Side-chain swaps in a nanobody against a DUF861 protein

The target is a DUF861 domain-containing protein from an Acidimicrobiia bacterium: MQSIKSDLETLESTRIDGGIRVGADTGKPHTWYSELFDRDDIEVGLWGCTPGGWQIDDRPDTEVVHVLRGRARITDHDGGSYEVGAGDIFVMPAGWSGRWDILEDLEKLYVIINDGGGK

The starting design is a nanobody (VHH): DVQLVESGGGLVQPGGSLRLSCVASGFTFSDFYMGWVRQAPGKGLEWVSEISKRGKTYYADSVKGRFAISRDNAKNTLYLQMNRLKPEDTAVYYCARGEHGRRAFSYAGQGTQVTVSS

Backbone model:
């Protein structure tokens, strides 16, 4: 088994077009992503999205986010909201409900951890 | 061009069964998570089920044990077997292509109507 190395330029050059995010209730957020690593329990890659917003209910996995550029507002269903921008790191734990609102074209590095307790 | 075409909906009595199909084109089907979402009258979209690239299946609590998702990569086709249908399953059902992570979908088809009524 070998380590995997890449960089932002390489990953951005291999974008998979995602179209308009299903479930968007504001704007027409257009997405793309590029995978560095994908196993059943861990996904790592880049994702981009244009302005728009959507709800997330009962997130099945934990996602660690490092925002590379852009701005979004993250709203917890049972809490307040905050904005994130370049350099910010945040976590959406499994079971989380809340909302994303992309305010400016955003790019993130993501690590998605499915703890193996999925259905 | 990404295209998803659902079929198999219809009118069925409570306790009945239906099998939905979704034929995909315009992308390498086996490279993607696929799923079903539904929209009941006057409601928002609800996630129903998804199946990973490797065949692992996931279900909303409301359908677990009654619905079964499957895929046939050779035919570029996604299926949803719906058993013991209830009136609350009445909705337009959409086939959707996954992007990154679970329950994140981009493209969706036109939908197929499922009506569960006596």
């Amino acid at each position: 088994m070998q380590s995997i190395k890449s960089d932002l330029e390489t990953l951005e050059s291999t974008r998979i077009d995602g179209g308009i995010r299903v479930g968007a209730d504001t704007g027409k957020p257009h997405t793309w992503y590029s995978e560095l690593f994908d196993r059943d329990d861990i996904e790592v890659g880049l994702w981009g999205c244009t302005p728009g917003g959507w709800q997330i209910d009962d997130r099945p996995d934990t996602e660690v986010v490092h925002v590379l550029r852009g701005r979004a507002r993250i709203t917890d269903h049972d809490g307040g909201s905050y904005e994130v921008g370049a350099g910010d790191i945040f976590v959406m734990p499994a079971g989380w409900s809340g909302r994303w609102d992309i305010l400016e074209d955003l790019e993130k590095l993501y690590v998605i951890i499915n703890d193996g307790g999925g259905k | 061009d990404v295209q998803l075409v659902e079929s198999g909906g219809g009118l069925v009595q409570p306790g009945g069964s239906l099998r939905l199909s979704c034929v995909a084109s315009g992308f390498t089907f086996s490279d993607f998570y696929m799923g079903w979402v539904r929209q009941a009258p006057g409601k928002g979209l609800e996630w129903v089920s998804e199946i990973s690239k490797r065949g692992k299946t996931y279900y909303a609590d409301s359908v677990k044990g009654r619905f079964a998702i499957s895929r046939d990569n050779a035919k570029n086709t996604l299926y949803l077997q719906m058993n013991r249908l209830k009136p609350e399953d009445t909705a337009v059902y959409y086939c959707a292509r996954g992007e990154h992570g679970r329950r994140a979908f981009s493209y969706a088809g036109q939908g197929t109507q499922v009506t569960v009524s006596s």

Residues are numbered sequentially along each chain, not by an antibody scheme. All structures and binding effects here are computed estimates that only experiments could confirm.

The starting design meets the target mainly through its third binding loop, CDR3. Binder H100 lies among target Y33, W47, K108, Y110 and I112, while its neighbours E99 and G101 hydrogen-bond to target T31 and E43. Binder R102 and R103 rest against target P60, and binder F105, S106 and Y107 follow the target stretch from D17 to V22. Outside this loop, binder F32 touches target I16, and binder K53 and R54 form salt bridges with target D38 and D40. Each step alters the working design, the best variant so far.

1. H100P is predicted to stabilize the complex. Proline keeps contact with target Y33 and Y110 but gives up the histidine's reach to W47 and I112 and its hydrogen bond to K108. Elsewhere, binder Y33 and S52 gain hydrogen bonds to target D40. Proline restricts the backbone, so it may help by holding the loop in a suitable shape. The swap enters the working design.

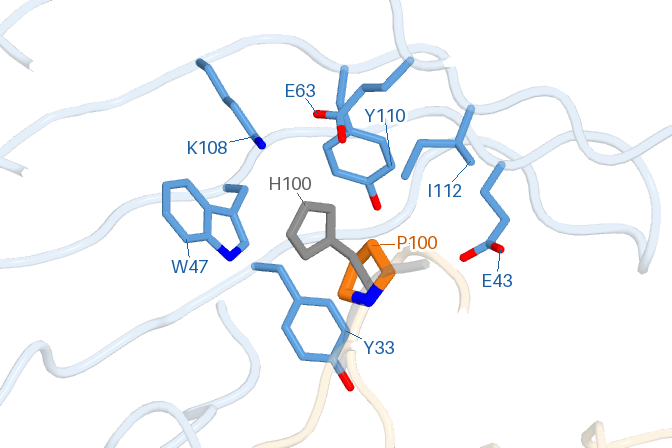
H100P near target Y33, W47 and Y110, with the old side chain gray, the new one orange and target residues blue. Dashes in these pictures mark polar contacts in a single prediction; the discussion ignores those that don't recur across predictions.

2. R102Y brings a large predicted loss. Arginine makes a salt bridge with target E43 and a backbone hydrogen bond to target D61. Tyrosine has neither, lying instead along target I56, D57, R59 and P60 and bonding to the D57 backbone. These contacts apparently cannot replace a positive charge beside acidic residues, and R102 stays.

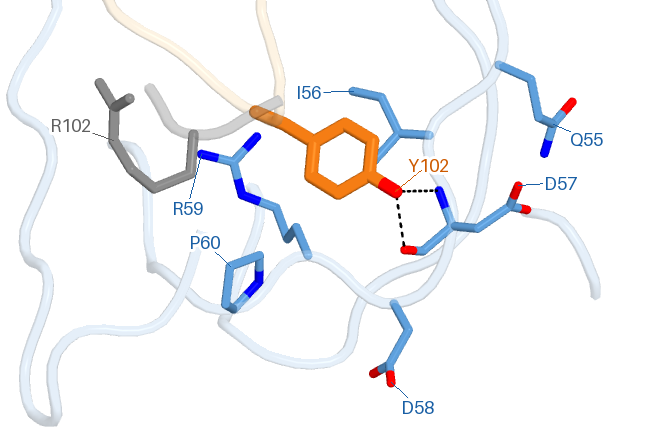
R102Y beside target I56, D57, R59 and P60, with the old binder laid onto the new pose.

3. With Y33F, predicted stability is essentially unchanged. Removing the hydroxyl from binder Y33 ends its hydrogen bond to target D40, and phenylalanine finds no lasting contact of its own. That bond seems to contribute little. The working design keeps tyrosine.

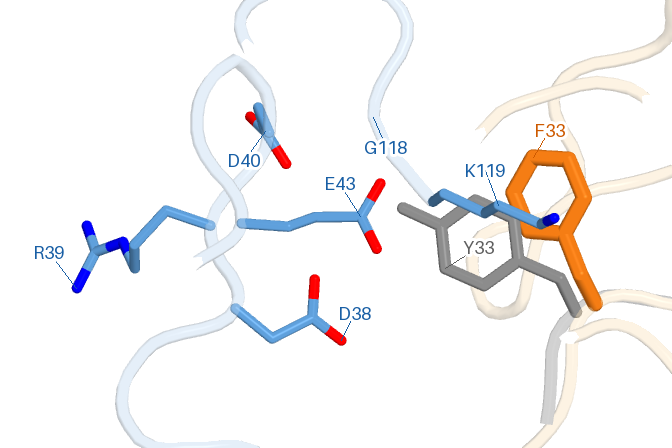
Binder swap Y33F with target D38, D40 and E43.

4. R54K is predicted to be about neutral. Arginine forms salt bridges with target D38 and D40 and leans on R39, whereas lysine retains only the bridge to D40. A positive charge at this acidic patch may be enough, whichever residue supplies it. R54 is retained.

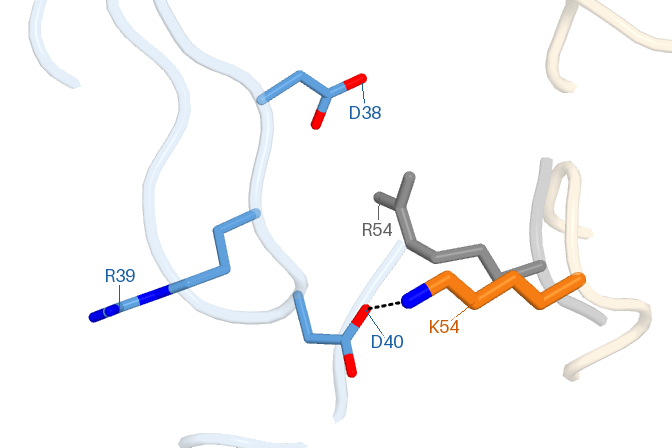
R54K alongside target D38, R39 and D40.

5. P100M is predicted to destabilize the complex strongly. Methionine extends beyond target Y33 and Y110 to W47 and I112, while binder Y33 and S52 lose their hydrogen bonds to target D40. The added hydrophobic contact may be worth less than proline's compact, rigid ring, which stays.

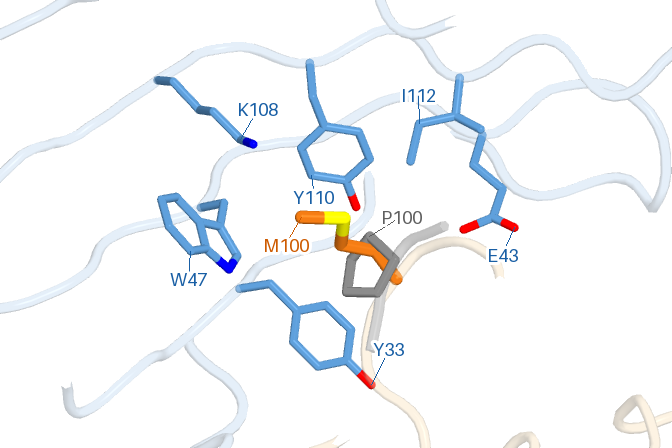
P100M among target Y33, W47, Y110 and I112.

6. For S106M, the result is a large predicted loss. Serine sits against target G18 and G19 and hydrogen-bonds to the G18 backbone. The methionine variant cannot be placed reliably on the target, so its contacts are unknown. A long side chain without a hydroxyl plausibly fits poorly so close to the target's main chain. Serine remains.

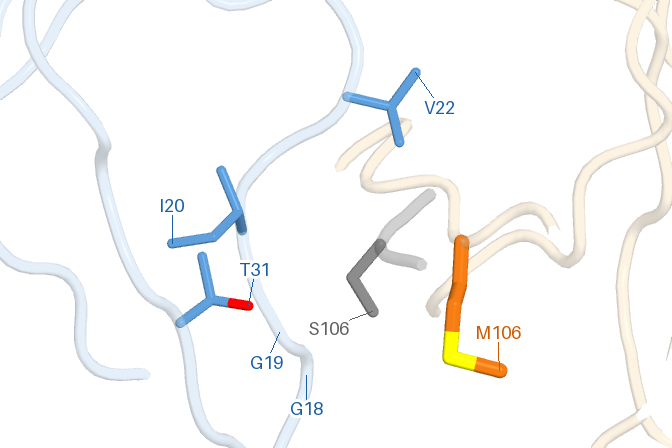
S106M with target G18, G19, I20 and T31.

7. S52N yields a predicted gain. Asparagine hydrogen-bonds to target D40, as serine does. Binder Y33 moves its hydrogen bond from target D40 to E43, and binder R102 loses its salt bridge with E43. The longer amide may meet D40 at a better angle, though the contacts do not settle the cause. The working design now carries H100P+S52N.

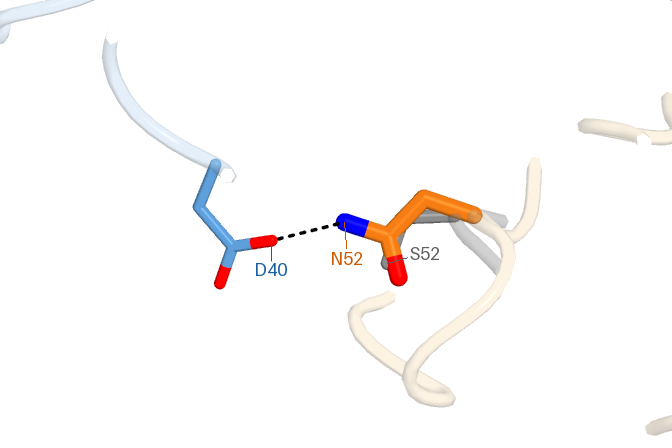
S52N next to target D40.

8. P100F causes a large predicted loss. The aromatic ring adds target W47 and I112 to the contacts that proline makes, but binder S106 loses a main-chain hydrogen bond with target I20. Bulk here, or a freer backbone, may disturb the loop further along. Proline is kept.

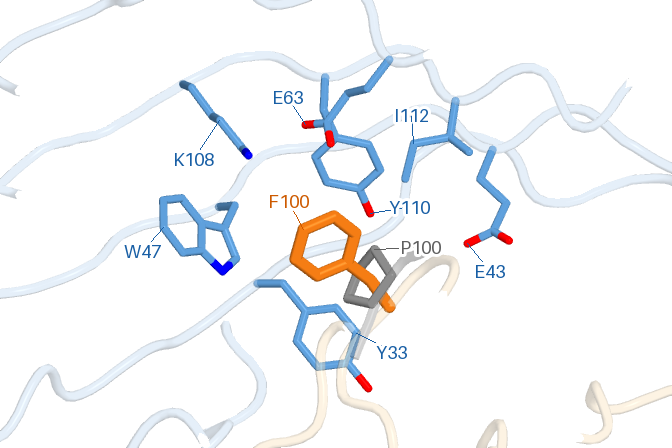
P100F amid target Y33, W47, Y110 and I112.

9. P100Y is predicted to destabilize the complex greatly. Tyrosine reaches target W47 and I112 and adds hydrogen bonds to target E63 and K108. Meanwhile, backbone bonds from binder R102 to target D61 and from binder S106 to target I20 disappear. The loop's overall fit appears to matter more than one side chain's contacts, and P100 stays.

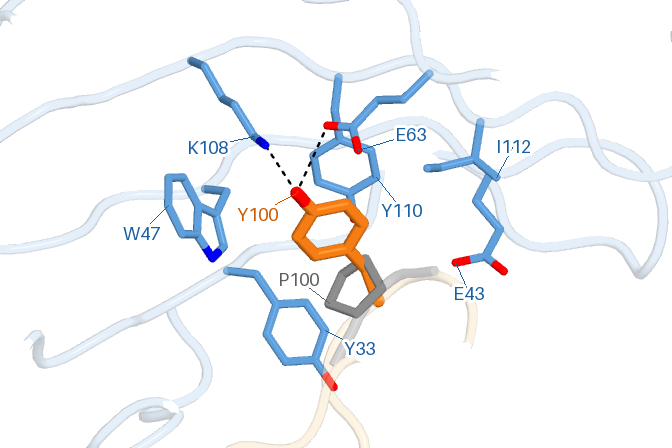
P100Y with target Y33, W47, E63 and K108.

10. A large predicted loss follows G101I. Glycine's backbone hydrogen-bonds to target E43; isoleucine trades that bond for contact with target W47 and Y110. Neighbouring binder R102 also loses its backbone bond to target D61. Glycine probably permits a close approach or turn that a branched side chain hinders, and it is retained.

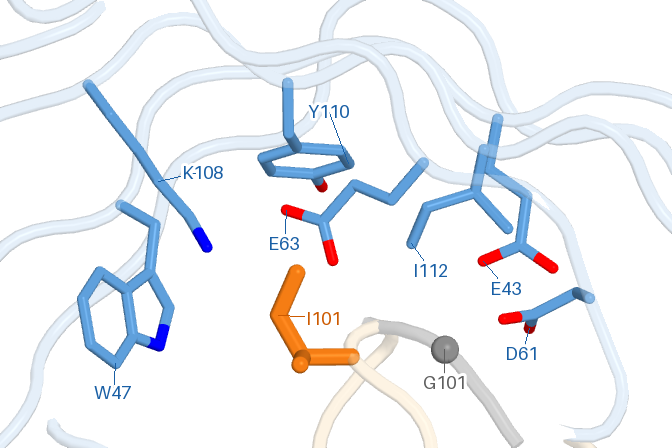
G101I near target E43, W47 and Y110.

11. R102W is predicted to destabilize the complex by a wide margin. Tryptophan lies against target R59 and P60 but lacks arginine's backbone hydrogen bond to target D61. The bonds from binder G101 to target E43 and from binder N52 to target D40 also go. As with tyrosine, an uncharged ring seems ill suited to these acidic surroundings. R102 remains.

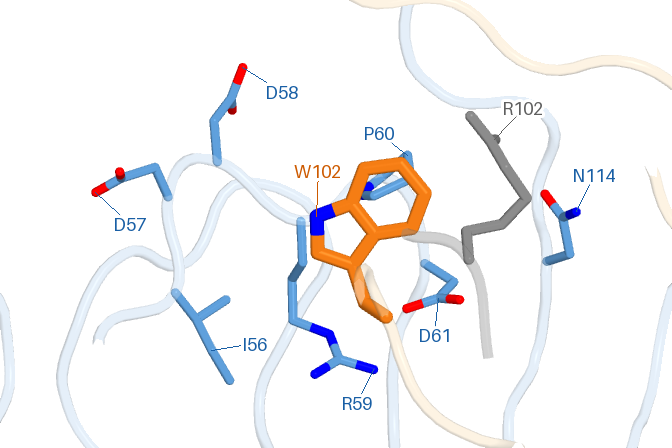
R102W beside target R59, P60 and D61.

12. E99S gives a predicted loss. Glutamate forms a salt bridge with target R21, hydrogen-bonds to target T31 and W47, and touches target Y33. Serine makes only a backbone hydrogen bond to target K119. Being short and neutral, it probably cannot serve the same partners, and the working design keeps E99.

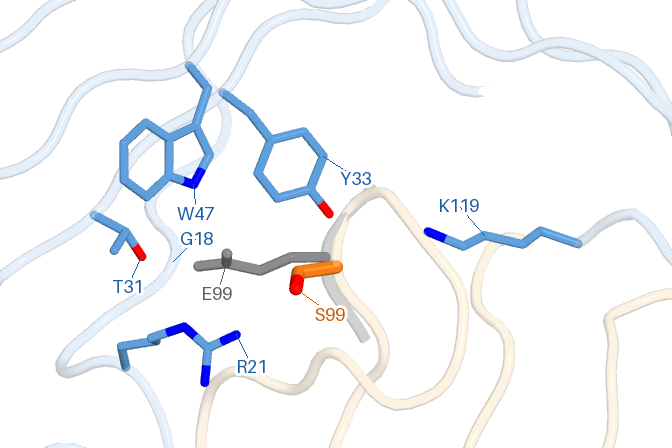
E99S with target R21, T31, Y33, W47 and K119.

13. F105W is predicted to destabilize the complex. Both residues rest on target V22 and share a main-chain hydrogen bond with it, so the contacts do not explain the difference. The larger ring finds no additional partner, and the swap is dropped.

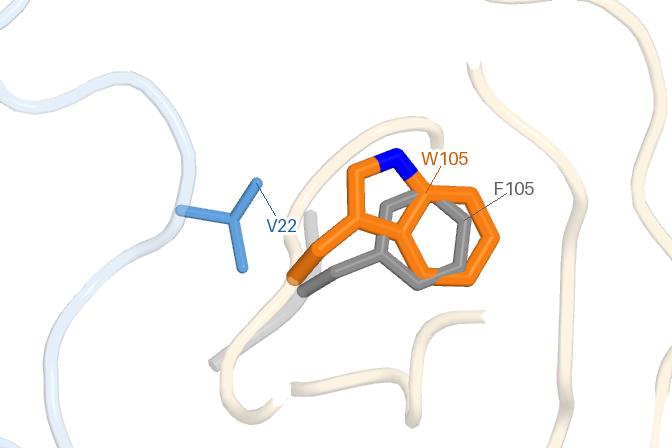
F105W next to target V22.

14. G98D leads to a large predicted loss. Glycine only grazes target Y33, and aspartate makes no consistent target contact. Other contacts fall away, including binder R102 with target P60 and binder S106 with target G19. The effect is probably indirect, with a charged side chain altering the loop's shape. Glycine stays.

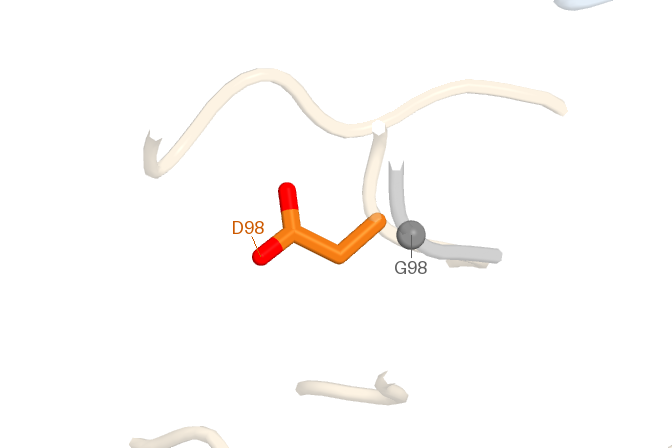
G98D, with no target residue near enough to be drawn.

15. R103N produces a predicted gain. Both side chains touch target P60, so the visible changes lie elsewhere. Binder W47 now meets P60, and binder Y33 settles against target D38 and E43, although several hydrogen bonds lapse, including that from binder Y107 to target D17. The smaller residue may let the nanobody seat more closely. The working design becomes H100P+S52N+R103N.

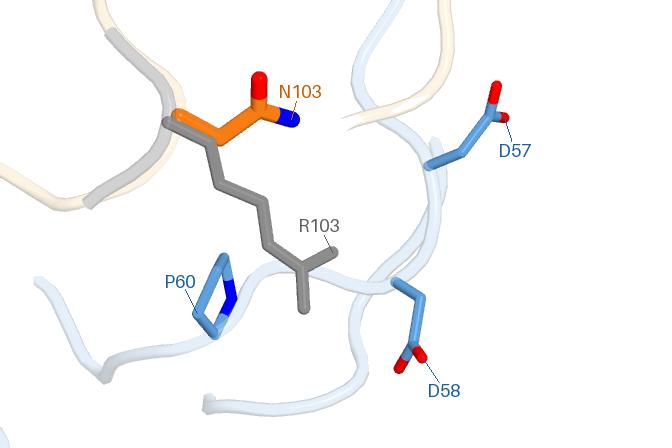
R103N near target D57, D58 and P60.

16. Y107F results in a predicted loss. Tyrosine touches target G19, and phenylalanine touches both G18 and G19. The hydroxyl has no target hydrogen bond at this stage, so local contacts offer no clear reason. Binder R54 does lose its hold on target R39, which could reflect a shift in pose. Y107 is kept.

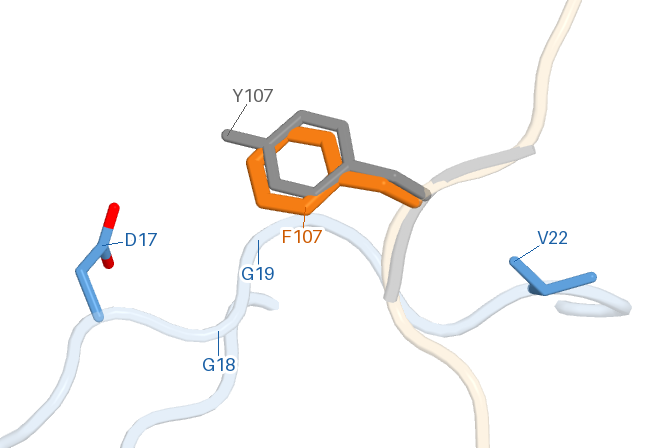
Y107F alongside target D17, G18 and G19.

17. S106T leaves predicted stability about level. Threonine preserves the hydrogen bond to the target G18 backbone and adds contact with target I20, while binder A108 parts from target V22. Set beside S106M, this suggests that the site accepts small hydroxyl-bearing residues. Serine stays in the working design.

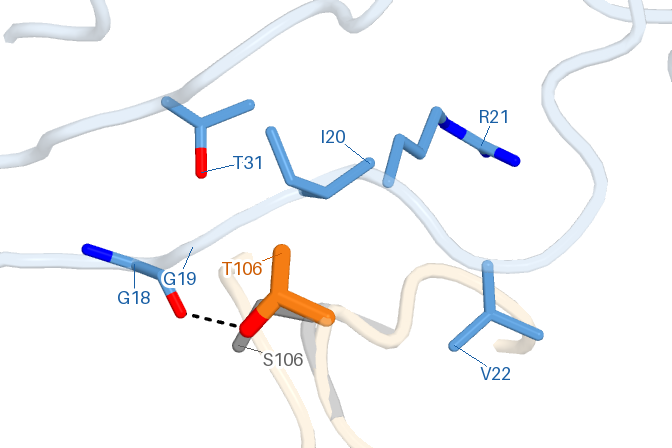
S106T with target G18, G19, I20 and V22.

The best variant in the series carries H100P+S52N+R103N, a large predicted gain over the start with a confidently modelled interface. Its sequence is: DVQLVESGGGLVQPGGSLRLSCVASGFTFSDFYMGWVRQAPGKGLEWVSEINKRGKTYYADSVKGRFAISRDNAKNTLYLQMNRLKPEDTAVYYCARGEPGRNAFSYAGQGTQVTVSS

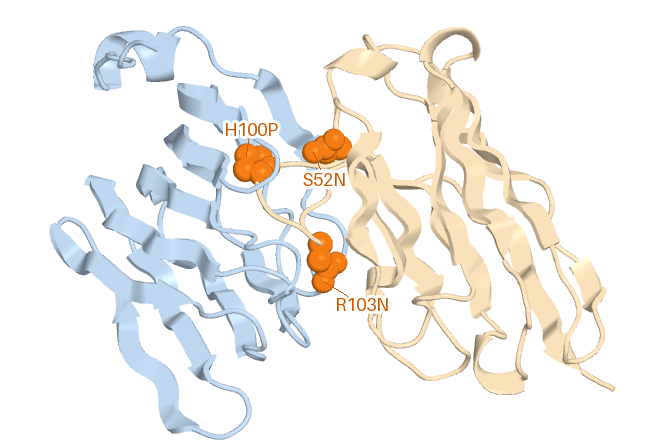
The whole final complex, with the target pale blue, the binder pale orange and the side chains of H100P+S52N+R103N as orange spheres.

Against this target, the predictions favor a CDR3 with a compact core: glycine at binder positions 98 and 101, and proline at 100 against target Y33 and Y110. Around that core, they favor glutamate at 99 for target T31 and W47, arginine at 102 for target E43 and D61, and asparagine over arginine at 103 beside target P60. Along target G18 to V22, the preferred binder residues are phenylalanine at 105, serine or threonine at 106, and tyrosine at 107.

The target's acidic patch of E35, D38 and D40 is best matched in these models by hydrogen-bond donors and positive charges: asparagine at binder position 52 and arginine or lysine at 54, alongside K53, which is never varied. The swaps to avoid are those that enlarge positions 98, 100, 101 or 105, put methionine at 106, remove the charge at 99 or 102, or strip the hydroxyl from 107. Several of these touch more of the target and still give a predicted loss, so extra contact appears useful only when the rest of the interface keeps its fit.